The target is a DUF218 domain from Legionellaceae.

Target sequence: MENIILILGSYNNDHGELSHIAISRLMKGISDYKEHINSKILITGGCGDHFNRTDKPHTFYAKRFLMENKISRDDILGEVESTYTLEDALLAKEVIDKHSPEKIIIVTSDFHMSRVQFIFNSIFNNYQLQYSAATTCVSTEEYNVILSQEEKKLEAIKQKIKGYPNGIPCY

Starting nanobody, numbered sequentially rather than by an antibody scheme: QVQLQESGGGLVQAGGSLRLSCAVSGITENPRLSYWYRQAPGKQRELVAIITRSGITFYADSAKGRFTISRDNTKNTVYLQMDNLKPEDTAVYYCNAKDRSRNYWGQGTQVTVSS

This is the structural model for those sequences.
């Protein structure tokens, strides 16, 4: 295969209904799949209190959405049961290394892109990467709030890599 | 019940080496993700390294080039090889294993690097 389209997971509610953000990423990934010959799709997202409290991984609902939108099961490489963005990258790399694609197209929301690029450029430095942003259709004010939250998360992950951000999971 | 047991800590002179081990018991499969963290006195716990079940690794900047995380799947054990140790590496080192919704911590092992 020439391309892997990696669609980063988002939220679903307690009934397994995909959020608007999750759907926007999946639709962008479907568009990229149609634009790139010999493409396969990889999806991420497991279970976690902050994004999917059901007993099925987020990828279960995402895969169903892809198939309902006429993506063949044979073109869905697999499901990565991650709980945050660094895990998305590490666990996806386990799958991707088995396939050795010519290019990886990473699909996420426009507001999330800076943090995704920071993480994925570091971990997938041996691959050709292309980033594909799903547009988030909200008011400018709402978008600025979301972007401010992302800037804080980006600084936190930079601290974790360099020398210890606060927020170590203590479960 | 799942238990994590660290070993291999101790006192070492600067420039020396130590190998930490984290044995995992009470689990039927190797953990999906395994971590080493450390905590120096008066500081917050910090990431040192991560290894996935298949061996994909990630290192914090403080560890890169000096420390090596590895695993032995037949022994369900994760290792941290620490070379060229410096006094600022003095800390309690913790292993952590993560699998789906479960998150397990060891009790920690002390590493002390003298000048």
């Amino acid at each position: 295969m020439e391309n892997i389209i990696l669609i980063l997971g988002s939220y679903n509610n307690d009934h397994g209904e995909l959020s608007h953000i999750a759907i926007s990423r999946l639709m962008k990934g479907i568009s990229d799949y149609k634009e790139h010959i010999n493409s396969k799709i990889l999806i991420t997202g497991g279970c976690g209190d902050h994004f999917n409290r059901t007993d099925k991984p987020h990828t279960f609902y995402a895969k169903r959405f892809l198939m309902e939108n006429k993506i063949s099961r044979d073109d869905i490489l697999g499901e990565v049961e991650s709980t945050y963005t660094l895990e998305d990258a590490l666990l996806a790399k386990e799958v991707i290394d088995k396939h050795s694609p010519e290019k990886i197209i990473i699909v996420t929301s426009d507001f999330h892109m800076s943090r995704v690029q920071f993480i994925f450029n570091s971990i997938f430095n041996n691959y050709q990467l292309q980033y594909s942003a799903a547009t988030t259709c909200v008011s400018t004010e709402e978008y600025n709030v979301i972007l401010s939250q992302e800037e804080k998360k980006l600084e936190a992950i930079k601290q974790k890599i360099k020398g210890y951000p606060n927020g170590i999971p203590c479960y | 019940q799942v238990q994590l047991q660290e070993s291999g800590g101790g006192l070492v002179q600067a420039g020396g080496s130590l190998r930490l081990s984290c044995a995992v018991s009470g689990i039927t499969e190797n953990p999906r993700l395994s971590y080493w963290y450390r905590q120096a006195p008066g500081k917050q716990r910090e990431l040192v390294a991560i290894i996935t079940r298949s061996g994909i690794t990630f290192y914090a900047d403080s560890a890169k080039g000096r420390f090596t995380i590895s695993r032995d799947n037949t022994k369900n054990t994760v290792y941290l090889q620490m070379d060229n140790l410096k006094p600022e590496d003095t800390a309690v080192y913790y292993c952590n294993a993560k699998d789906r919704s479960r998150n397990y911590w060891g009790q920690g092992t002390q590493v002390t690097v003298s000048s």

All structures and binding effects described here are computational predictions, not measurements.

## Variant 1: Y35N, T52Y, F58A

Once Y35N, T52Y and F58A are made in the binder, the predicted interaction is severely undermined. In the starting design, which is the first reference, Y35 in CDR1 hydrogen-bonds to target Y84 and E87. In CDR2, T52 hydrogen-bonds to target E94, and F58 covers target L86, L90, I123 and I161. The variant cannot be placed reliably, and no single mutation can be blamed.

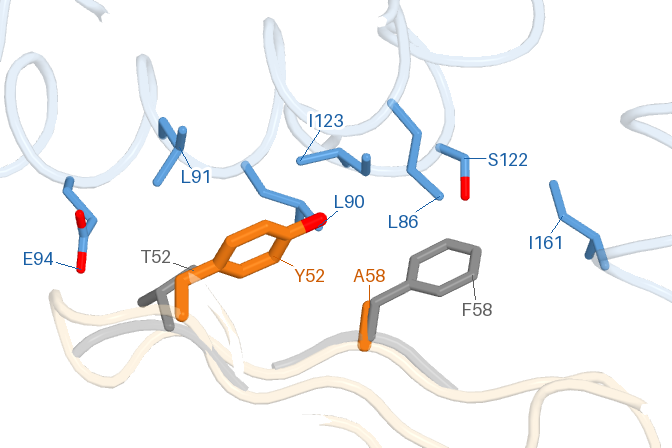
T52Y and F58A overlaid on the reference pose near target L86, L90 and E94, with old side chains gray, new ones orange and target residues blue. Throughout, dashed lines are the polar contacts of just the one model drawn; the text goes by what most predictions agree on, which may be fewer bonds.

## Variant 2: Y35W, S54I, K98S

Y35W, S54I and K98S are predicted to be highly unfavorable. W35 trades the tyrosine's hydrogen bonds for packing against target L86 and K160, while I54 loses the serine's bonds to target E94. In CDR3, S98 keeps neither the lysine's salt bridge to target E87 nor its hydrogen bond to T83. The binder shifts, plausibly because several polar anchors vanish together.

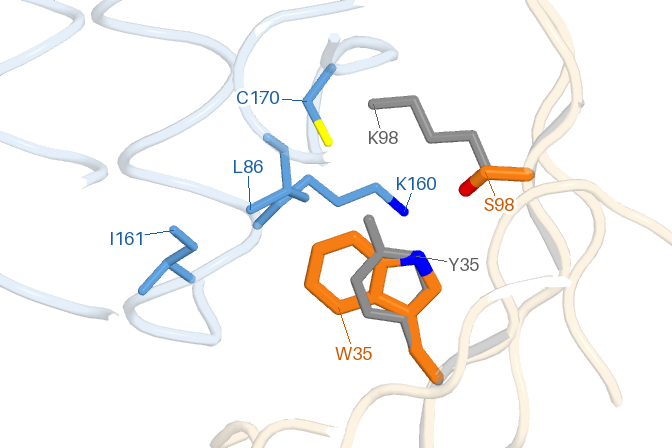
Y35W and K98S near target L86 and K160, with the reference overlaid on the new pose.

## Variant 3: I50K, I56E

The computed outcome of I50K and I56E is a large loss of engagement. In the reference CDR2, I50 rests on target L86 and L90, and I56 lies against target K93 and E94. No dependable pose emerges, but burying a charge against two leucines is likely to be costly.

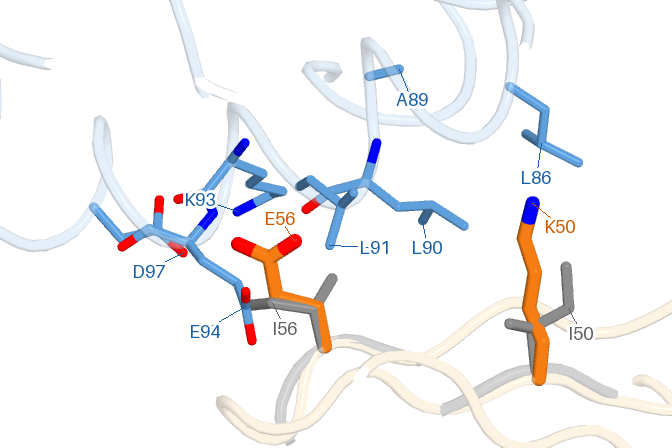
I50K and I56E overlaid on the reference pose near target L86, L90, K93 and E94.

## Variant 4: L33R, T57E

The verdict on L33R and T57E is sharply reduced predicted binding. L33 in CDR1 sits against target E87 and L91, whereas T57 in CDR2 only grazes target L90. Arginine may fit the leucine's space poorly despite the nearby acid, although there is no reliable pose to confirm this.

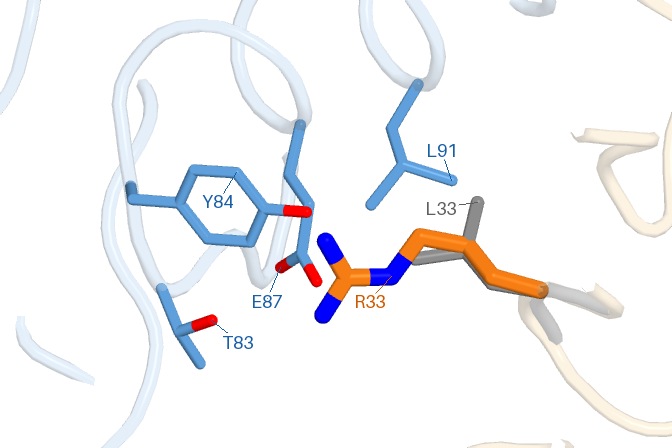
L33R overlaid on the reference pose near target E87 and L91.

## Variant 5: F58N, R100Q

F58N and R100Q bring a predicted loss in complex formation. Of the phenylalanine's hydrophobic partners, N58 retains only target L90. In CDR3, Q100 reduces a salt bridge with target E81 to a hydrogen bond. The pose moves, and binder R32 also loses its bridge to E81, so both packing and charge pairing may contribute.

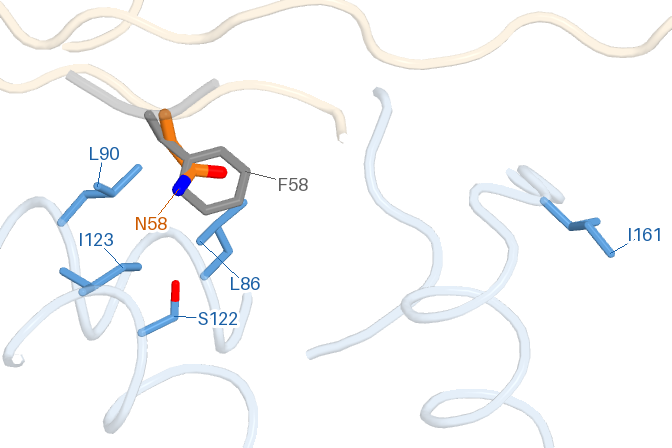
F58N beside target L86, L90, I123 and I161.

## Variant 6: L33Y, S54D

With L33Y and S54D in place, the modelled interaction is greatly weakened, and no credible pose is found. Tyrosine may crowd the site where L33 meets target E87 and L91. Aspartate, meanwhile, would put a negative charge beside target E94, formerly the serine's hydrogen-bond partner.

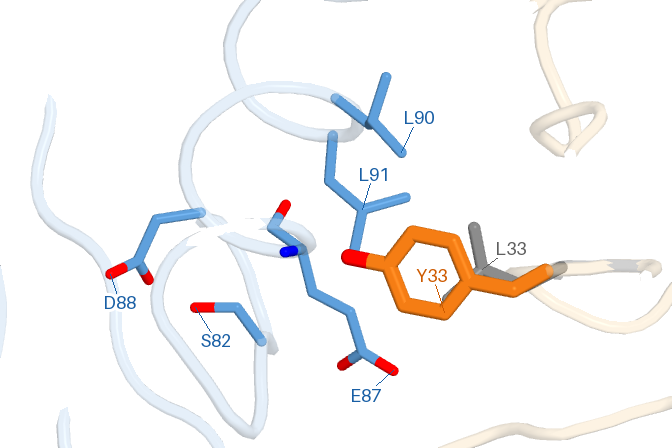
L33Y overlaid on the reference pose near target E87, L90 and L91.

## Variant 7: S54R, I56V

S54R and I56V are predicted to be favorable, and this variant becomes the reference. R54 gives up one hydrogen bond to target E94 but keeps the backbone one. V56 holds the contacts with target K93 and E94 and adds L90. Closer packing or attraction to E94 could explain the gain, although the arginine also approaches the like-charged target K98.

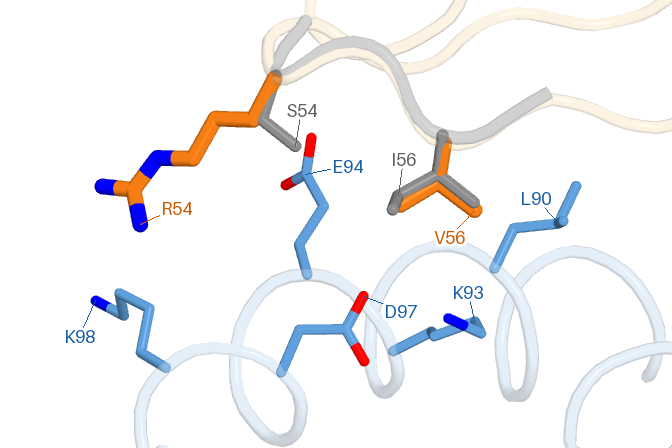
S54R and I56V beside target L90, K93, E94 and K98.

## Variant 8: T52K, R54Y

For T52K and R54Y, the computed outcome is a large loss, with no trustworthy pose. The small T52 fits against target L90 while hydrogen-bonding to E94, and R54 also bonds to E94 through the backbone. As in variant 1, a larger residue at 52 may not fit, though neither variant tests this alone.

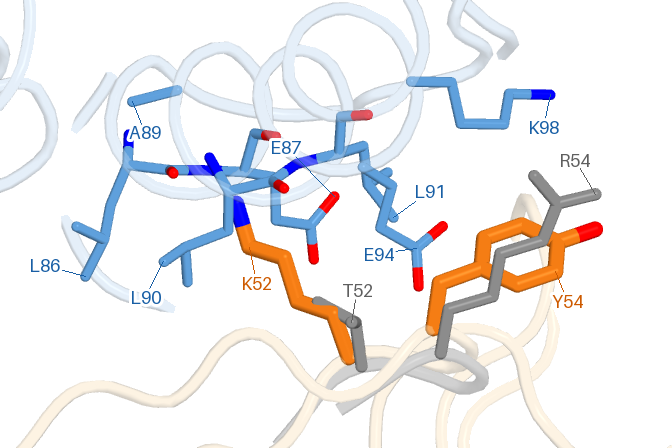
T52K and R54Y overlaid on the reference pose near target L90, L91 and E94.

## Variant 9: R32L, K98R, R102G

The verdict on R32L, K98R and R102G is improved predicted binding, and all three are carried forward. Binder R98 keeps the salt bridge to target E87 and exchanges a hydrogen bond with T83 for one with the backbone of E81. Its broad guanidinium group may span these sites better. Binder position 32 is by now peripheral with either residue, and 102 makes no stable contact. The gain comes despite F58 losing touch with target I161.

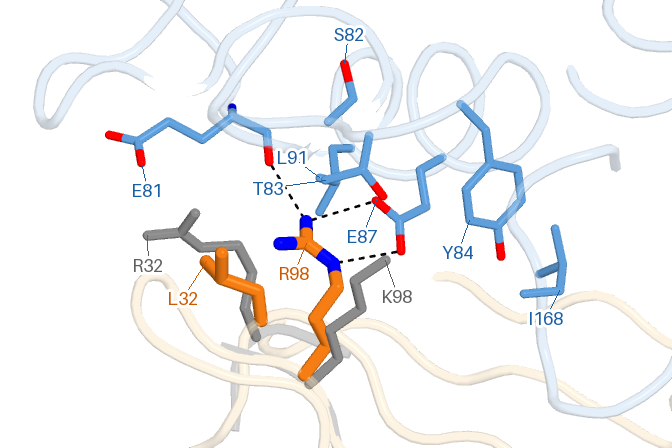
K98R and R32L near target E81, T83, E87 and L91.

## Variant 10: S34A, G55Y

S34A and G55Y make essentially no difference to predicted complex formation and are not retained. Position 34 in CDR1 has no lasting target contact, and position 55 in CDR2 only brushes target E94 with either residue.

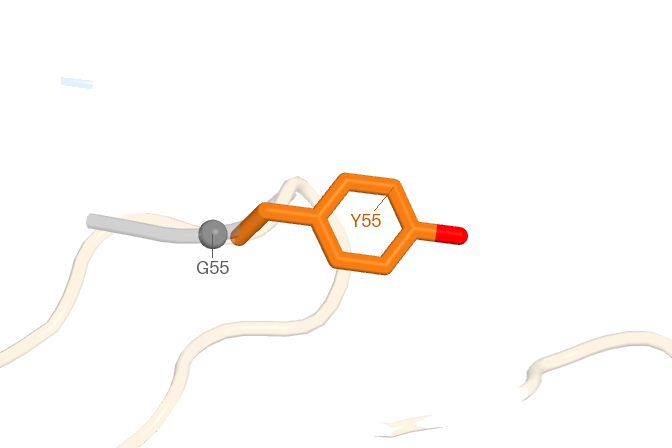
G55Y, with no target residue close enough to draw.

## Variant 11: L32F, R98K

Once L32F and R98K are made, the predicted interaction is undermined. F32 remains marginal, just reaching target L91. The restored lysine still pairs with target E87 but bonds to T83 instead of the E81 backbone. This mirrors variant 9 and suggests a preference for arginine, although position 32 changes both times.

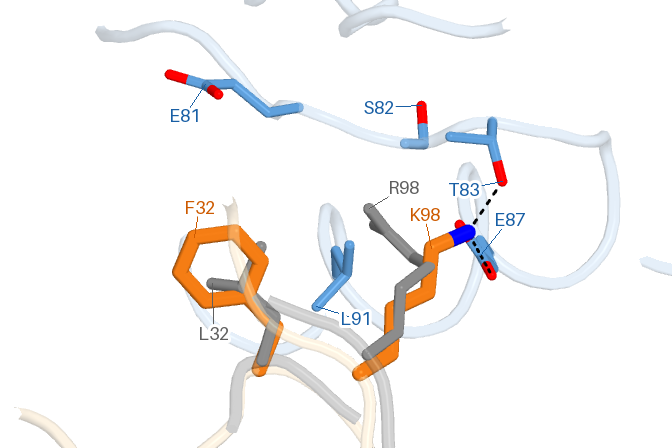
R98K and L32F near target E81, T83, E87 and L91.

## Variant 12: D99L, N103Y

D99L and N103Y, both in CDR3, are computed to be favorable and enter the reference. Neither original residue contacts the target steadily, nor does L99. Y103, however, hydrogen-bonds to target T83 and E87, presumably because its ring carries a hydroxyl beyond the reach of asparagine. Elsewhere, binder L33 gains packing with target L90, and F58 recovers target I161. Removing the charge of D99 may also help.

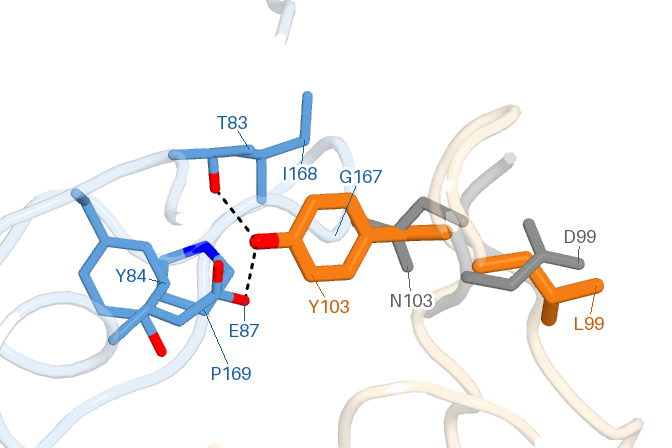
N103Y and D99L near target T83, Y84 and E87.

## Variant 13: F58L, R98N, R100V

The predicted outcome of F58L, R98N and R100V is a large loss. L58 reaches only L86 of the target's hydrophobic patch. Both CDR3 salt bridges disappear, leaving N98 hydrogen-bonded to target E87 and V100 scarcely meeting E81. Binder Y35 and Y103 lose their bonds to target Y84 and T83, respectively, and new packing of Y103 against Y84 evidently cannot compensate.

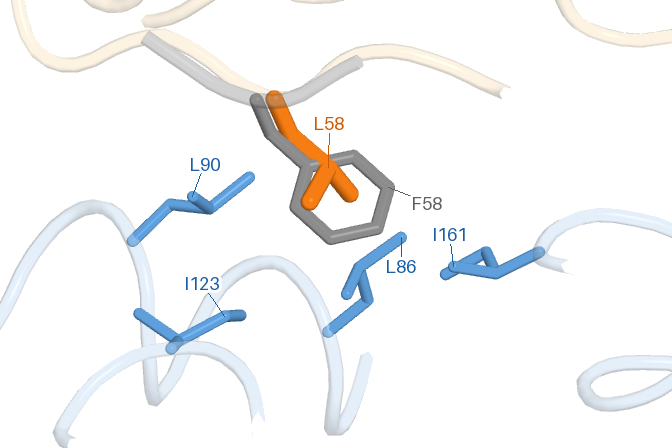
F58L beside target L86, L90, I123 and I161.

## Variant 14: R100L, Y103E

The verdict on R100L and Y103E is reduced predicted binding. L100 still lies against target E81 but cannot form a salt bridge, and E103 loses the tyrosine's bonds to target T83 and E87. Both mutations make CDR3 more negative, which probably suits this acidic surface poorly.

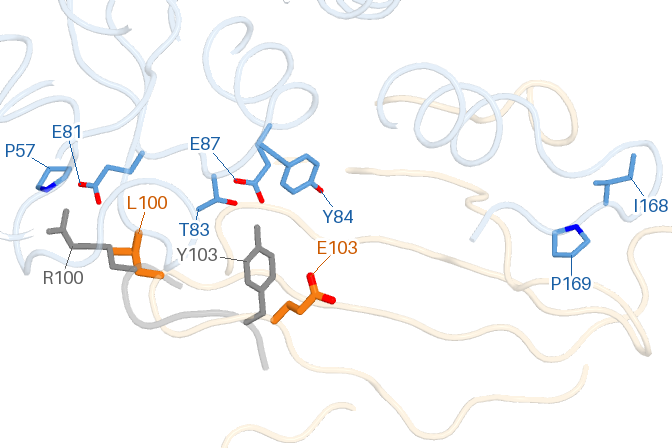
Y103E and R100L near target E81, T83 and E87.

## Variant 15: R54E, R98K, Y103S

R54E, R98K and Y103S bring a steep decline in modelled complex formation. E54 keeps its backbone hydrogen bond but sets a negative charge beside target E94, which loses its packing with binder T52 and its backbone bond with R53. In CDR3, the lysine forfeits the bond to the target E81 backbone, and S103 makes no stable contact. Disturbing both loops may explain the size of the loss.

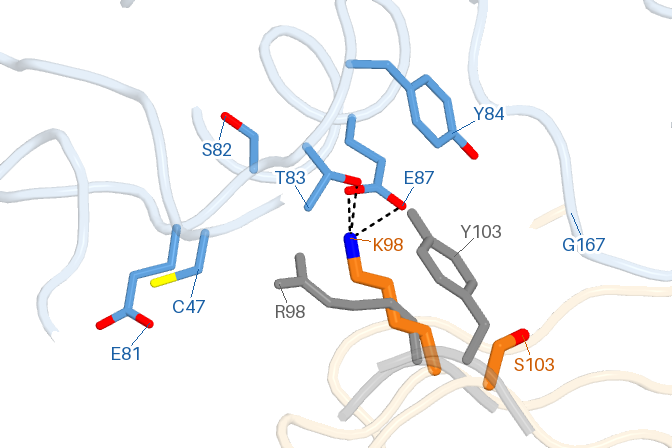
R98K and Y103S near target E81, T83 and E87.

## Variant 16: R98K, Y103E

With R98K and Y103E, the predicted interaction is weakened. The lysine again exchanges the target E81 backbone for T83, and E103 loses the tyrosine's hydrogen bonds. The binder moves, drawing F58 off target L86. The loss is milder than in variant 15, which points to a cost of R54E there, although the residues at 103 also differ.

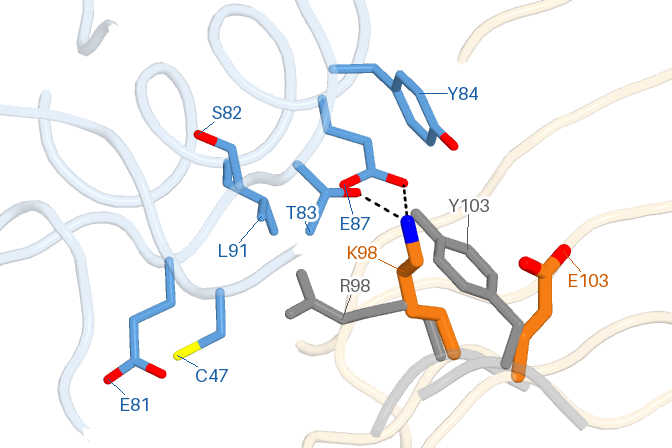
R98K and Y103E near target E81, T83 and E87.

## Variant 17: V56D, T57G

V56D and T57G are predicted to be strongly unfavorable. D56 abandons the valine's packing against target K93 and E94 and approaches the like-charged D97. G57 loses a glancing contact with target L90 and may loosen the backbone. Binder T52 parts from target L90 and L91, while R54 moves from target K98 toward K93 and forms a salt bridge with D97 that does not offset the damage.

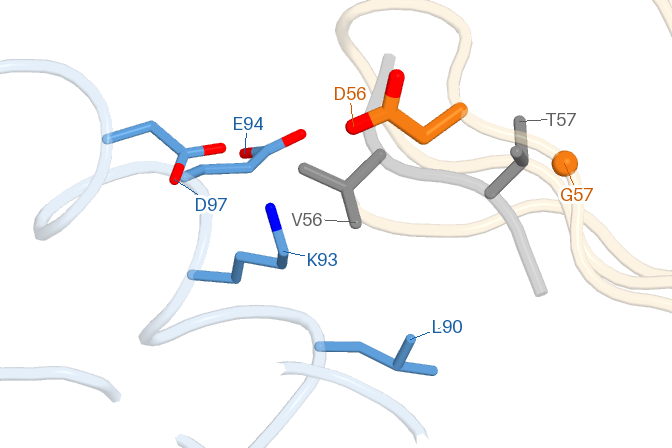
V56D and T57G near target L90, K93, E94 and D97.

## Variant 18: R54K, G55E

The computed outcome of R54K and G55E is no appreciable change, so the reference stands. K54 preserves the positive charge and the backbone bond to target E94. E55 only skims that residue, suggesting that an acid is tolerated at this peripheral position.

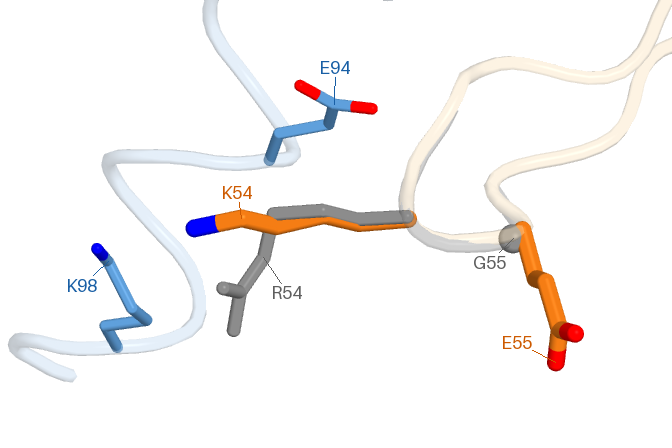
R54K and G55E near target E94 and K98.

## What the target wants from a binder

The best design is variant 12, which carries R32L, S54R, I56V, K98R, D99L, R102G and N103Y. Its interface is modelled with confidence, and its predicted binding is far better than that of the starting nanobody.

Final sequence: QVQLQESGGGLVQAGGSLRLSCAVSGITENPLLSYWYRQAPGKQRELVAIITRRGVTFYADSAKGRFTISRDNTKNTVYLQMDNLKPEDTAVYYCNARLRSGYYWGQGTQVTVSS

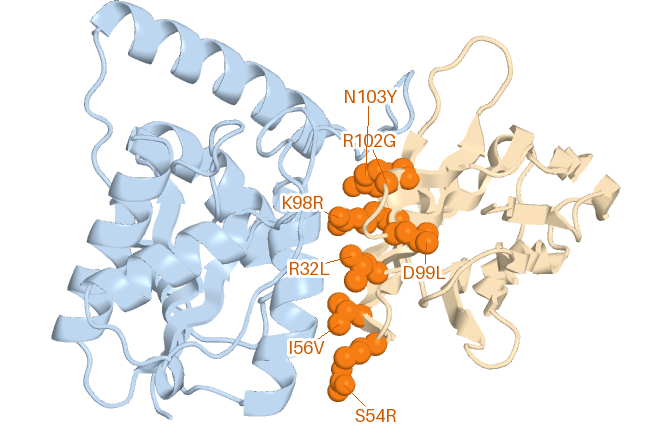
The final complex, with the target pale blue, the binder pale orange and side chains that differ from the start as orange spheres.

The predictions favor a hydrophobic center flanked by polar anchors, although each positional preference is inferred from combined mutations. At the center, binder L33, I50 and an aromatic F58 cover target L86, L90, L91, I123 and I161, with a small T52 alongside.

On one flank, target E81, T83, Y84 and E87 favor positive charges and hydrogen-bond donors, supplied by arginines at binder positions 98 and 100 and tyrosines at 35 and 103. On the other, target E94 is held by binder T52 and by backbone bonds with 53 and 54. Arginine or lysine suits position 54, and a compact hydrophobic residue suits 56.

Binder positions 34 and 55 appear tolerant. The predictions disfavor larger residues at 33 and 52, a charge at 50, smaller residues at 58, acids at 54, 56 and 103, and replacement of the anchoring tyrosines and CDR3 arginines.